The target is a flavoprotein from Thermomonosporaceae: MNKVLYLIVCGAAPAPYADRLVKLAREQSWDVWVVGTPASRDFADFKALQEASGHPVRDSYKRPGEADVGMPGADAVVVAPATMNTIGKWANGICDTLATGILGESFAFNVPLVVLPFVSDAQAANPAYVRNVQFLQDCGVLFPVGIGRPGRVRDFPWEAALKALG

The starting design is a 63-residue minibinder: MSEEEEFEEFMRLLRELKRDAKNGRYPISLKELLKLFKRHPENMDFEEWELFEEVYEAFKRNQ

Modelled complex:
Amino acid sequence: MNKVLYLIVCGAAPAPYADRLVKLAREQSWDVWVVGTPASRDFADFKALQEASGHPVRDSYKRPGEADVGMPGADAVVVAPATMNTIGKWANGICDTLATGILGESFAFNVPLVVLPFVSDAQAANPAYVRNVQFLQDCGVLFPVGIGRPGRVRDFPWEAALKALG
Amino acid sequence: MSEEEEFEEFMRLLRELKRDAKNGRYPISLKELLKLFKRHPENMDFEEWELFEEVYEAFKRNQ
Repeated sequence: MNKVLYLIVCGAAPAPYADRLVKLAREQSWDVWVVGTPASRDFADFKALQEASGHPVRDSYKRPGEADVGMPGADAVVVAPATMNTIGKWANGICDTLATGILGESFAFNVPLVVLPFVSDAQAANPAYVRNVQFLQDCGVLFPVGIGRPGRVRDFPWEAALKALG
Repeated sequence: MSEEEEFEEFMRLLRELKRDAKNGRYPISLKELLKLFKRHPENMDFEEWELFEEVYEAFKRNQ
């Protein structure tokens, strides 16, 4: 049985290309389950992500009475692209969506947690962002490419997340 | 038209749509704006994304 990777996709410009990470992970025998933040719904290609992963993409909790898709337990969690908003919610225990609910529980999973941010220089210099990233790092969250320096979307470092997972 | 020319045209359109939104005008739908975005995001840097996001939020609030 393949190891399970949770991929949390946030609403930022690299989101349309998150299937690249899914494909690379599956080449390394990961069973990838994708969860989008609400903001990602307009930008991420949920159809491409479902095709690449082989699983439905979730962006919300199930409504009462809806069938449960059922996600297996995670062996690793990657947040890519990660926004300042999601990092802030994660660091401060705000669990107001399916994505942030998973992140709020993620420390109890005892598995690798990896973040690839997509933030501006101004956001990266924000004292609250710096504090929130430091808190997550102190909790063992990996930032393999640092806290964020944007380039072009085409150069977003998807592969770094998998290298961090080893 | 090359992908670079199409991207430059999209960025020009975004600047026009920003001005339109400041004047209370929304000449295309949010759905049409997102279709244009999805053809061009690879060439964006963060500042170009910021412009898009500003326009997107203005159009979203007016839906």

The binder's second and third helices meet a site made largely of loops. Target G11, A12, A13, P16, Y17 and F43 form a mostly nonpolar surface, with D42 at its edge. Nearby lie the target's F118–Q123 stretch and its arginine-rich R149–R154 loop. All structures here are predicted, and the binding outcomes are computed from them rather than measured.

Each mutant builds on the best design so far, beginning with P41I/W49S. Binder P41, in helix 2, rests on target P16 and Y17, while W49, in helix 3, covers target G11, A12, A13, F43 and F118. This mutant is predicted to bind more weakly and is dropped. I41 adds contacts with target A13 and V153, but S49 only grazes the surface, so the lost ring probably outweighs any gain.

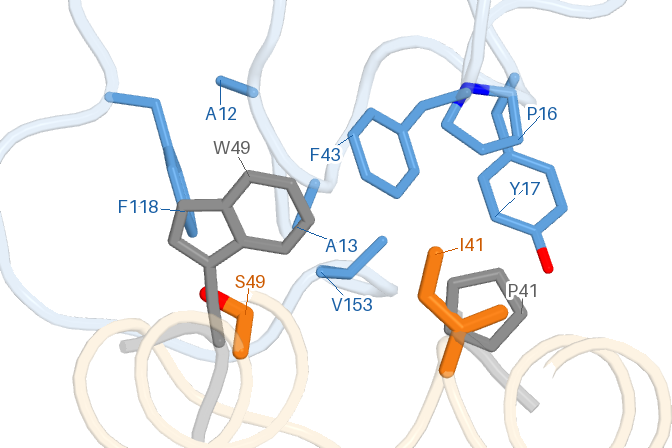
P41I/W49S near target A13, P16, Y17 and F43, with old side chains gray, new ones orange and target residues blue. Dashes in these pictures mark polar contacts in a single prediction; some don't hold up in repeat predictions, and the text doesn't count them.

F37L/K38A/E42Q/F46Y spans both contacting helices. Binder F37 touches target P16 and F43, K38 hydrogen-bonds to the target D42 backbone, E42 meets target Y17 and R154, and F46 lies on target F118, V119, S120 and Q123. Predicted binding is far weaker. The binder cannot be placed reliably, so no contacts explain the loss.

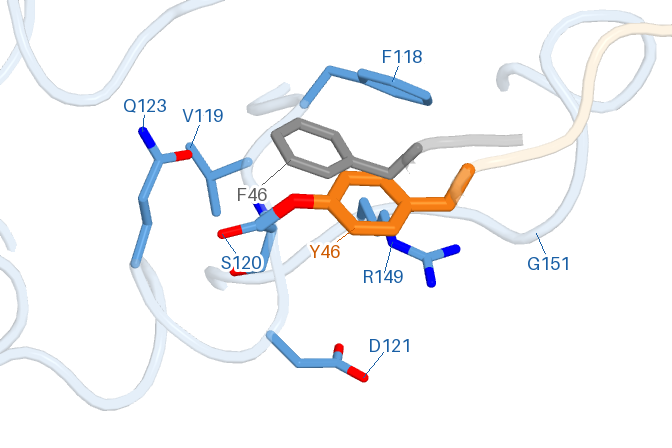
F46Y beside target F118, V119, S120 and Q123.

E42D/N43M/D45R/E48A alters the region linking those helices. Binder E42 and N43 hydrogen-bond to target R154, D45 brushes target G151 and R152, and E48 forms a salt bridge with that arginine. The result is predicted to bind far more weakly, with an uncertain position. Removing negative charge and adding an arginine beside a positive loop may contribute.

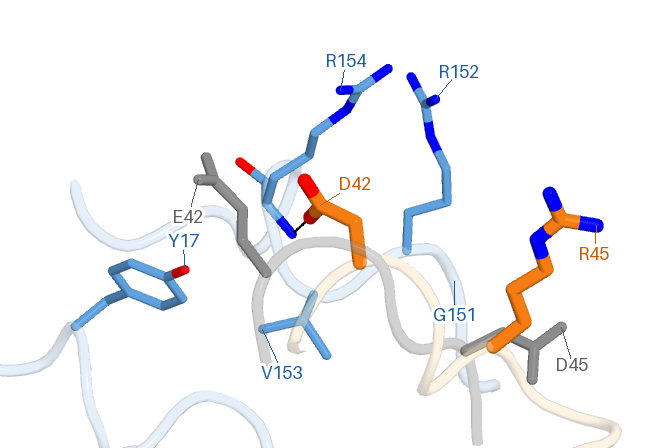
E42D and D45R along target G151–R154.

F37Q/F46E replaces the binder rings that lie on target P16 and F43 and on target F118–S120. Modelled binding falls sharply, and no dependable complex emerges. Polar side chains are plausibly poor substitutes for this nonpolar packing, though the two effects cannot be separated.

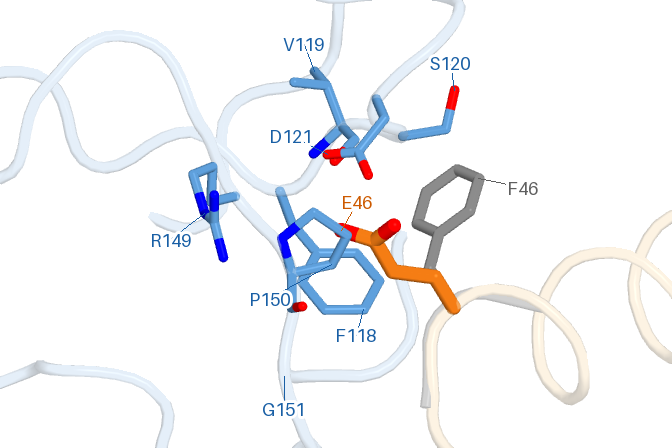
F46E, laid onto the earlier design's pose, near target F118, S120 and D121.

In L34Y/F37A/K38N/Y56W, all the replaced residues face target D42 or F43. Binder L34 and Y56 touch both, and Y56 also hydrogen-bonds to the aspartate. This combination is predicted to bind far more weakly. Its placement is unresolved, but enlarging two side chains while shrinking their neighbours could spoil the fit.

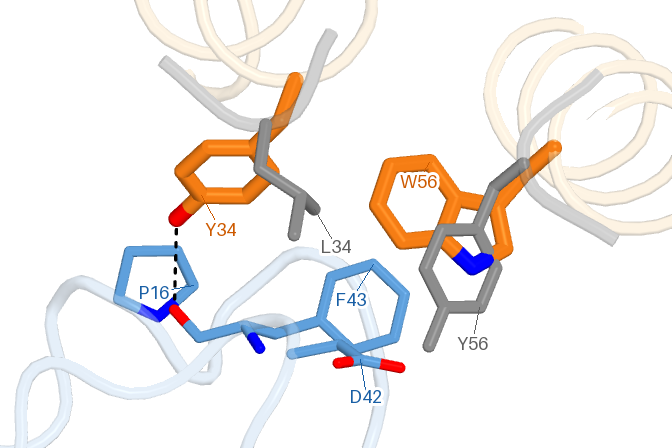
L34Y and Y56W around target P16, D42 and F43.

K38R/P41A, also made on the starting design, changes the lysine bonded to the target D42 backbone and the proline against target P16 and Y17. It is predicted to bind far more tightly, and both changes are carried forward. R38 keeps the hydrogen bond, A41 touches target Y17, and binder F37 now reaches target A13. Replacing proline may let the helix settle more comfortably, although neither change is tested alone.

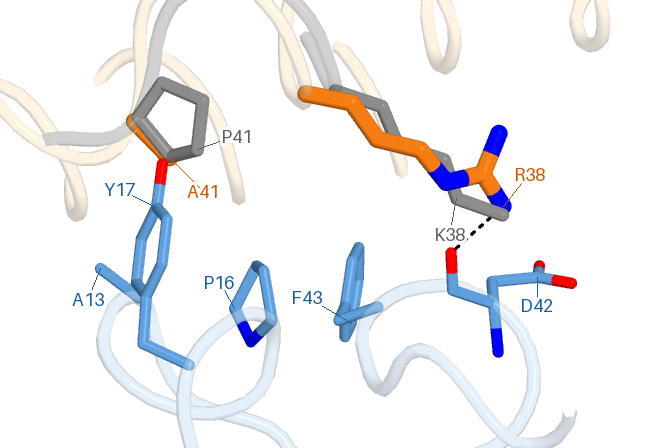
P41A and K38R facing target P16, Y17 and D42.

Next comes L34S/E42R/W49Y/F52V. Binder L34, W49 and F52 surround target F43, while E42 now has a salt bridge to target R20. Against the best design so far, predicted binding is much weaker, and the binder has no clear placement. Thinner nonpolar cover and repulsion between arginines are both possible causes.

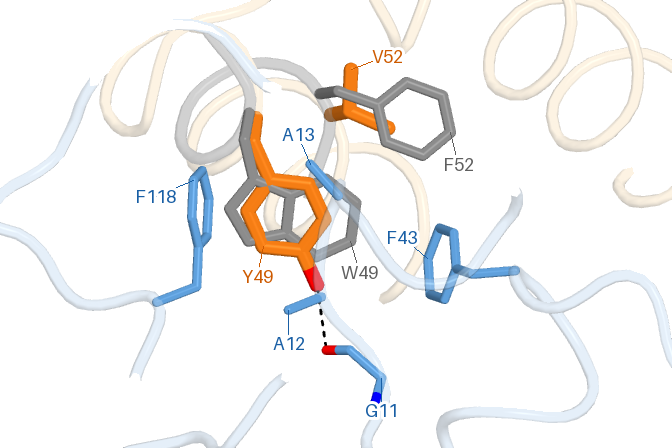
W49Y and F52V near target A12, A13, F43 and F118.

F37L/R38H/E42A/F46K replaces binder residues that contact target A13, D42, R20 and F118, respectively. The mutant is predicted to bind far more weakly. L37 retains only target F43, H38 shifts to target P16 and the F43 backbone, and A42 loses the salt bridge. K46 pairs with target D121, but that new bridge apparently cannot repay the losses.

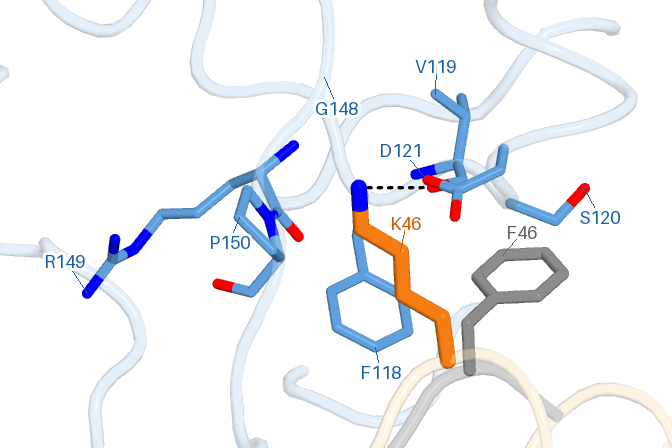
F46K beside target V119, S120, D121 and R149.

F37M/R38Q/A41S/E42K stays within helix 2, at positions touching target P16, D42, Y17 and R20, respectively. A large drop in predicted binding follows. S41 hydrogen-bonds to target Y17, but M37 loses target A13 and P16, Q38 releases target D42, and K42 cannot pair with target R20. Reduced packing and reversed charge may both matter.

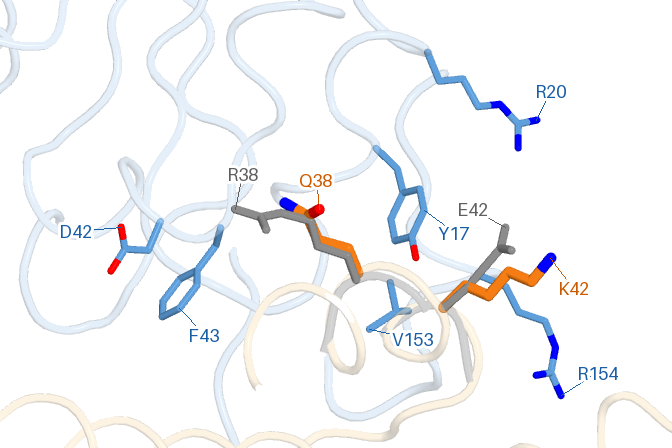
E42K and R38Q near target Y17, R20 and D42.

R39K/F46Y changes a helix 2 arginine with no lasting target contact and the ring on target F118–S120. Predicted binding is essentially unchanged, and neither change is kept. Y46 preserves the packing and hydrogen-bonds to target Q123. Such a bond may gain little because it replaces bonds to water.

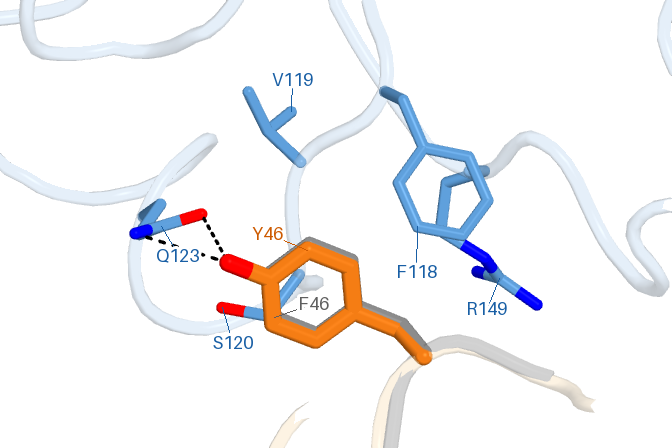
F46Y with target F118, S120 and Q123.

E42Y/D45W/F46M/K60H replaces the binder's partner for target R20, its ring on target F118, and two lightly engaged residues, D45 near target R152 and K60 near target D42. It is predicted to bind about as tightly and is not adopted. Y42 keeps its backbone bonds, W45 leans on target G151 and R152, and M46 covers the same patch as phenylalanine. New packing may offset the lost salt bridge.

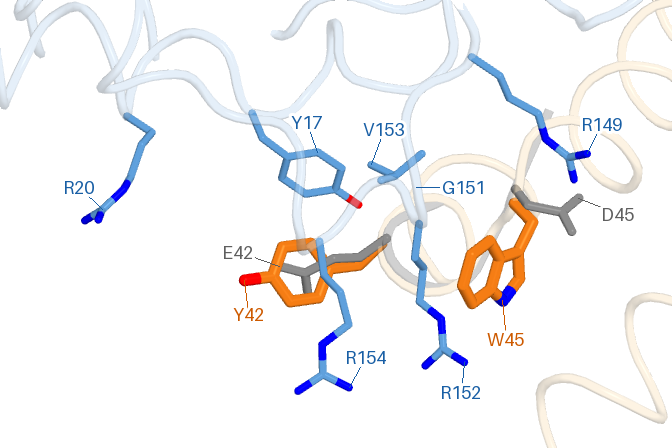
E42Y and D45W near target Y17, R20, R152 and R154.

With F37Q/E42Q, glutamines replace the ring on target A13, P16 and F43 and the acid paired with target R20. Computed binding weakens greatly. Q42 keeps its backbone bonds without the bridge, while Q37 makes no stable contact. Since the previous mutant tolerates losing that bridge, the missing ring is the likelier cause.

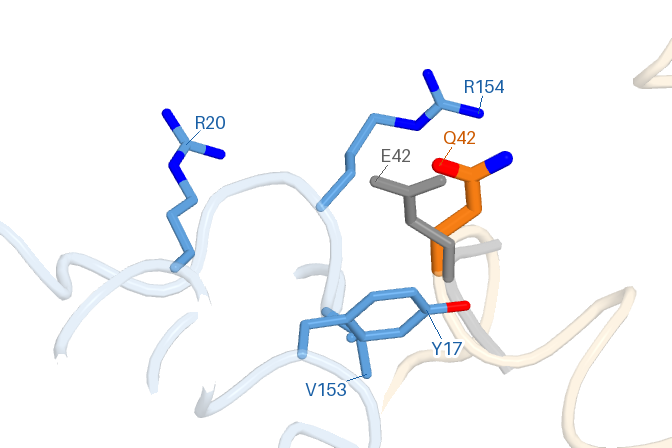
E42Q among target Y17, R20 and R154.

N43W/F46H changes the asparagine bonded to target R154 and the ring on target F118–S120. The prediction is about level, so the best design so far stands. W43 lies against target R154, and H46 keeps the packing while hydrogen-bonding to target Q123 and the F118 backbone. Both positions seem able to accept different chemistry.

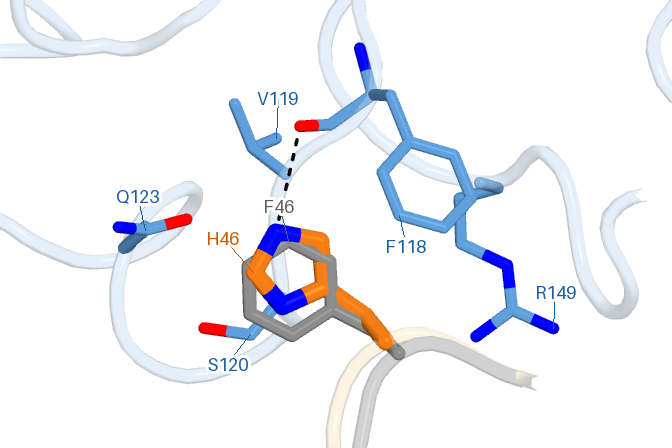
F46H beside target F118, V119 and Q123.

In H40N/E42F/W49M/F59V, binder H40 and F59 have no regular target partners, whereas E42 pairs with target R20 and W49 spans the nonpolar surface. This mutant is predicted to bind much more weakly. F42 loses the bridge, and M49 reaches only target A13 and F43. Methionine probably cannot replace the broad face of tryptophan, though the other changes may contribute.

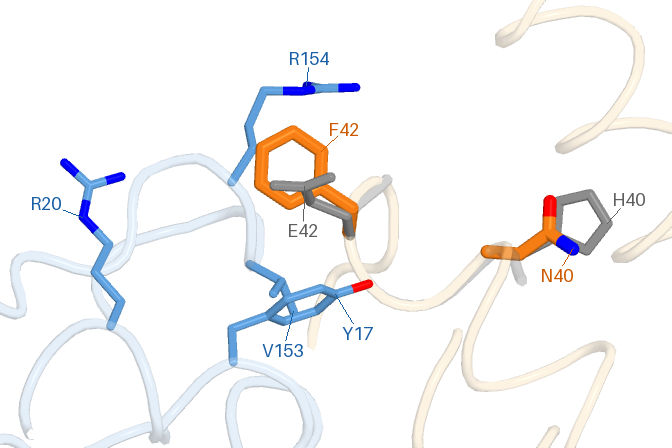
E42F and H40N with target Y17, R20 and R154.

F37Q/F46Y changes the binder rings on target A13, P16 and F43 and on target F118–S120. Far weaker binding is predicted. Y46 again bonds to target Q123, Q37 disengages, and binder R38 swaps the target D42 backbone for a salt bridge to target D45. Because F46Y is tolerated alongside R39K, the evidence points to F37Q.

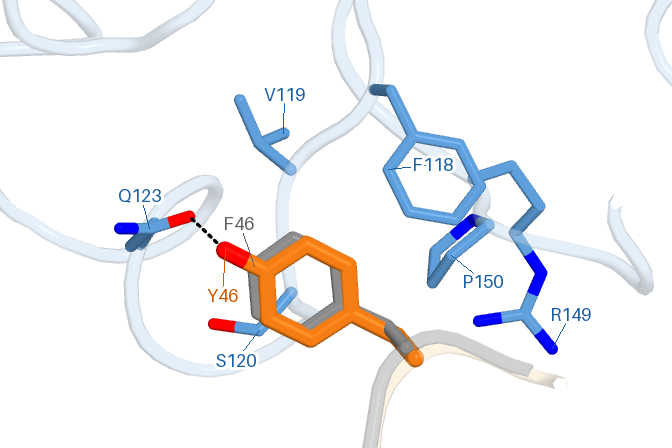
F46Y near target F118, S120, Q123 and R149.

E16Q/E57R changes residues in helices 1 and 3, neither in steady contact with the target. Predicted binding stays about the same, and the pair is set aside. The new side chains also stay clear. Binder K60 gains a salt bridge to target D42, with no evident benefit.

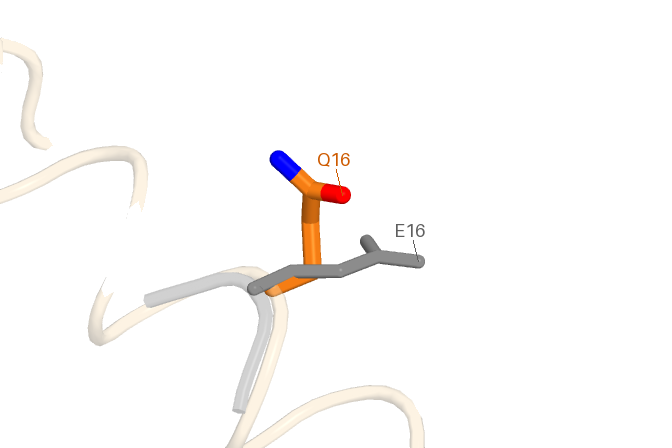
E16Q, with no target residue close enough to be drawn.

M11L/D45E/F46Y/E53M involves binder M11 in helix 1 and E53 in helix 3, neither with a steady target contact, along with D45, which grazes target F118, G151 and R152, and F46 on target F118–S120. The mutant is predicted to bind more tightly, and all four changes are kept. E45 forms salt bridges with target R149 and R152, M53 joins the packing around target F43, and Y46 bonds to target Q123. Glutamate's longer reach and methionine's nonpolar surface are plausible reasons, but neither is isolated.

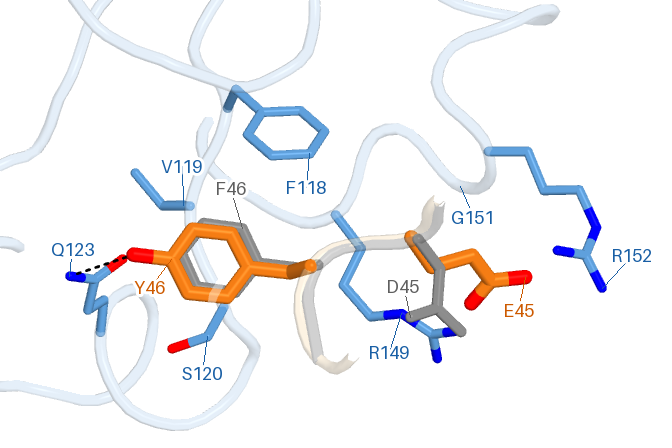
F46Y and D45E near target F118, Q123, R149 and R152.

The best design overall carries M11L/K38R/P41A/D45E/F46Y/E53M and is predicted to bind far more tightly than the start, with a confidently modelled interface: MSEEEEFEEFLRLLRELKRDAKNGRYPISLKELLKLFRRHAENMEYEEWELFMEVYEAFKRNQ

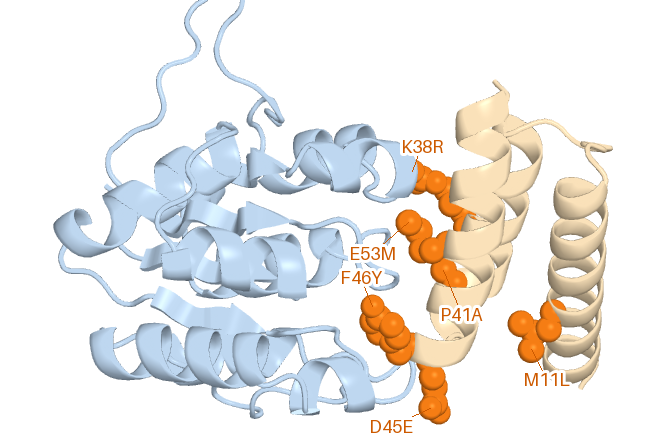
The final complex, with the target pale blue, the binder pale orange and side chains that differ from the start as orange spheres.

For this target, the predictions favor a broad aromatic core. Binder F37 and W49 cover the surface around target A13 and F43, and binder L34, F52, M53 and Y56 help enclose that phenylalanine. In helix 2, R38 and a small A41 are favored as a pair.

Along the target's positive loop, binder E42 and M44 make backbone hydrogen bonds to target R154 and V153. Glutamates at binder positions 42 and 45 complement nearby target arginines, although a mutant with aromatics at both holds level. Binder position 46 appears to need a side chain that can lie along target F118–S120, with phenylalanine, tyrosine, histidine and methionine all tolerated.

The predictions argue against smaller or more polar replacements for binder F37 and W49 and, less certainly, against positive charge at binder positions 42 and 45. Extra polar contacts at the edge are not predicted to rescue a design that gives up its core packing.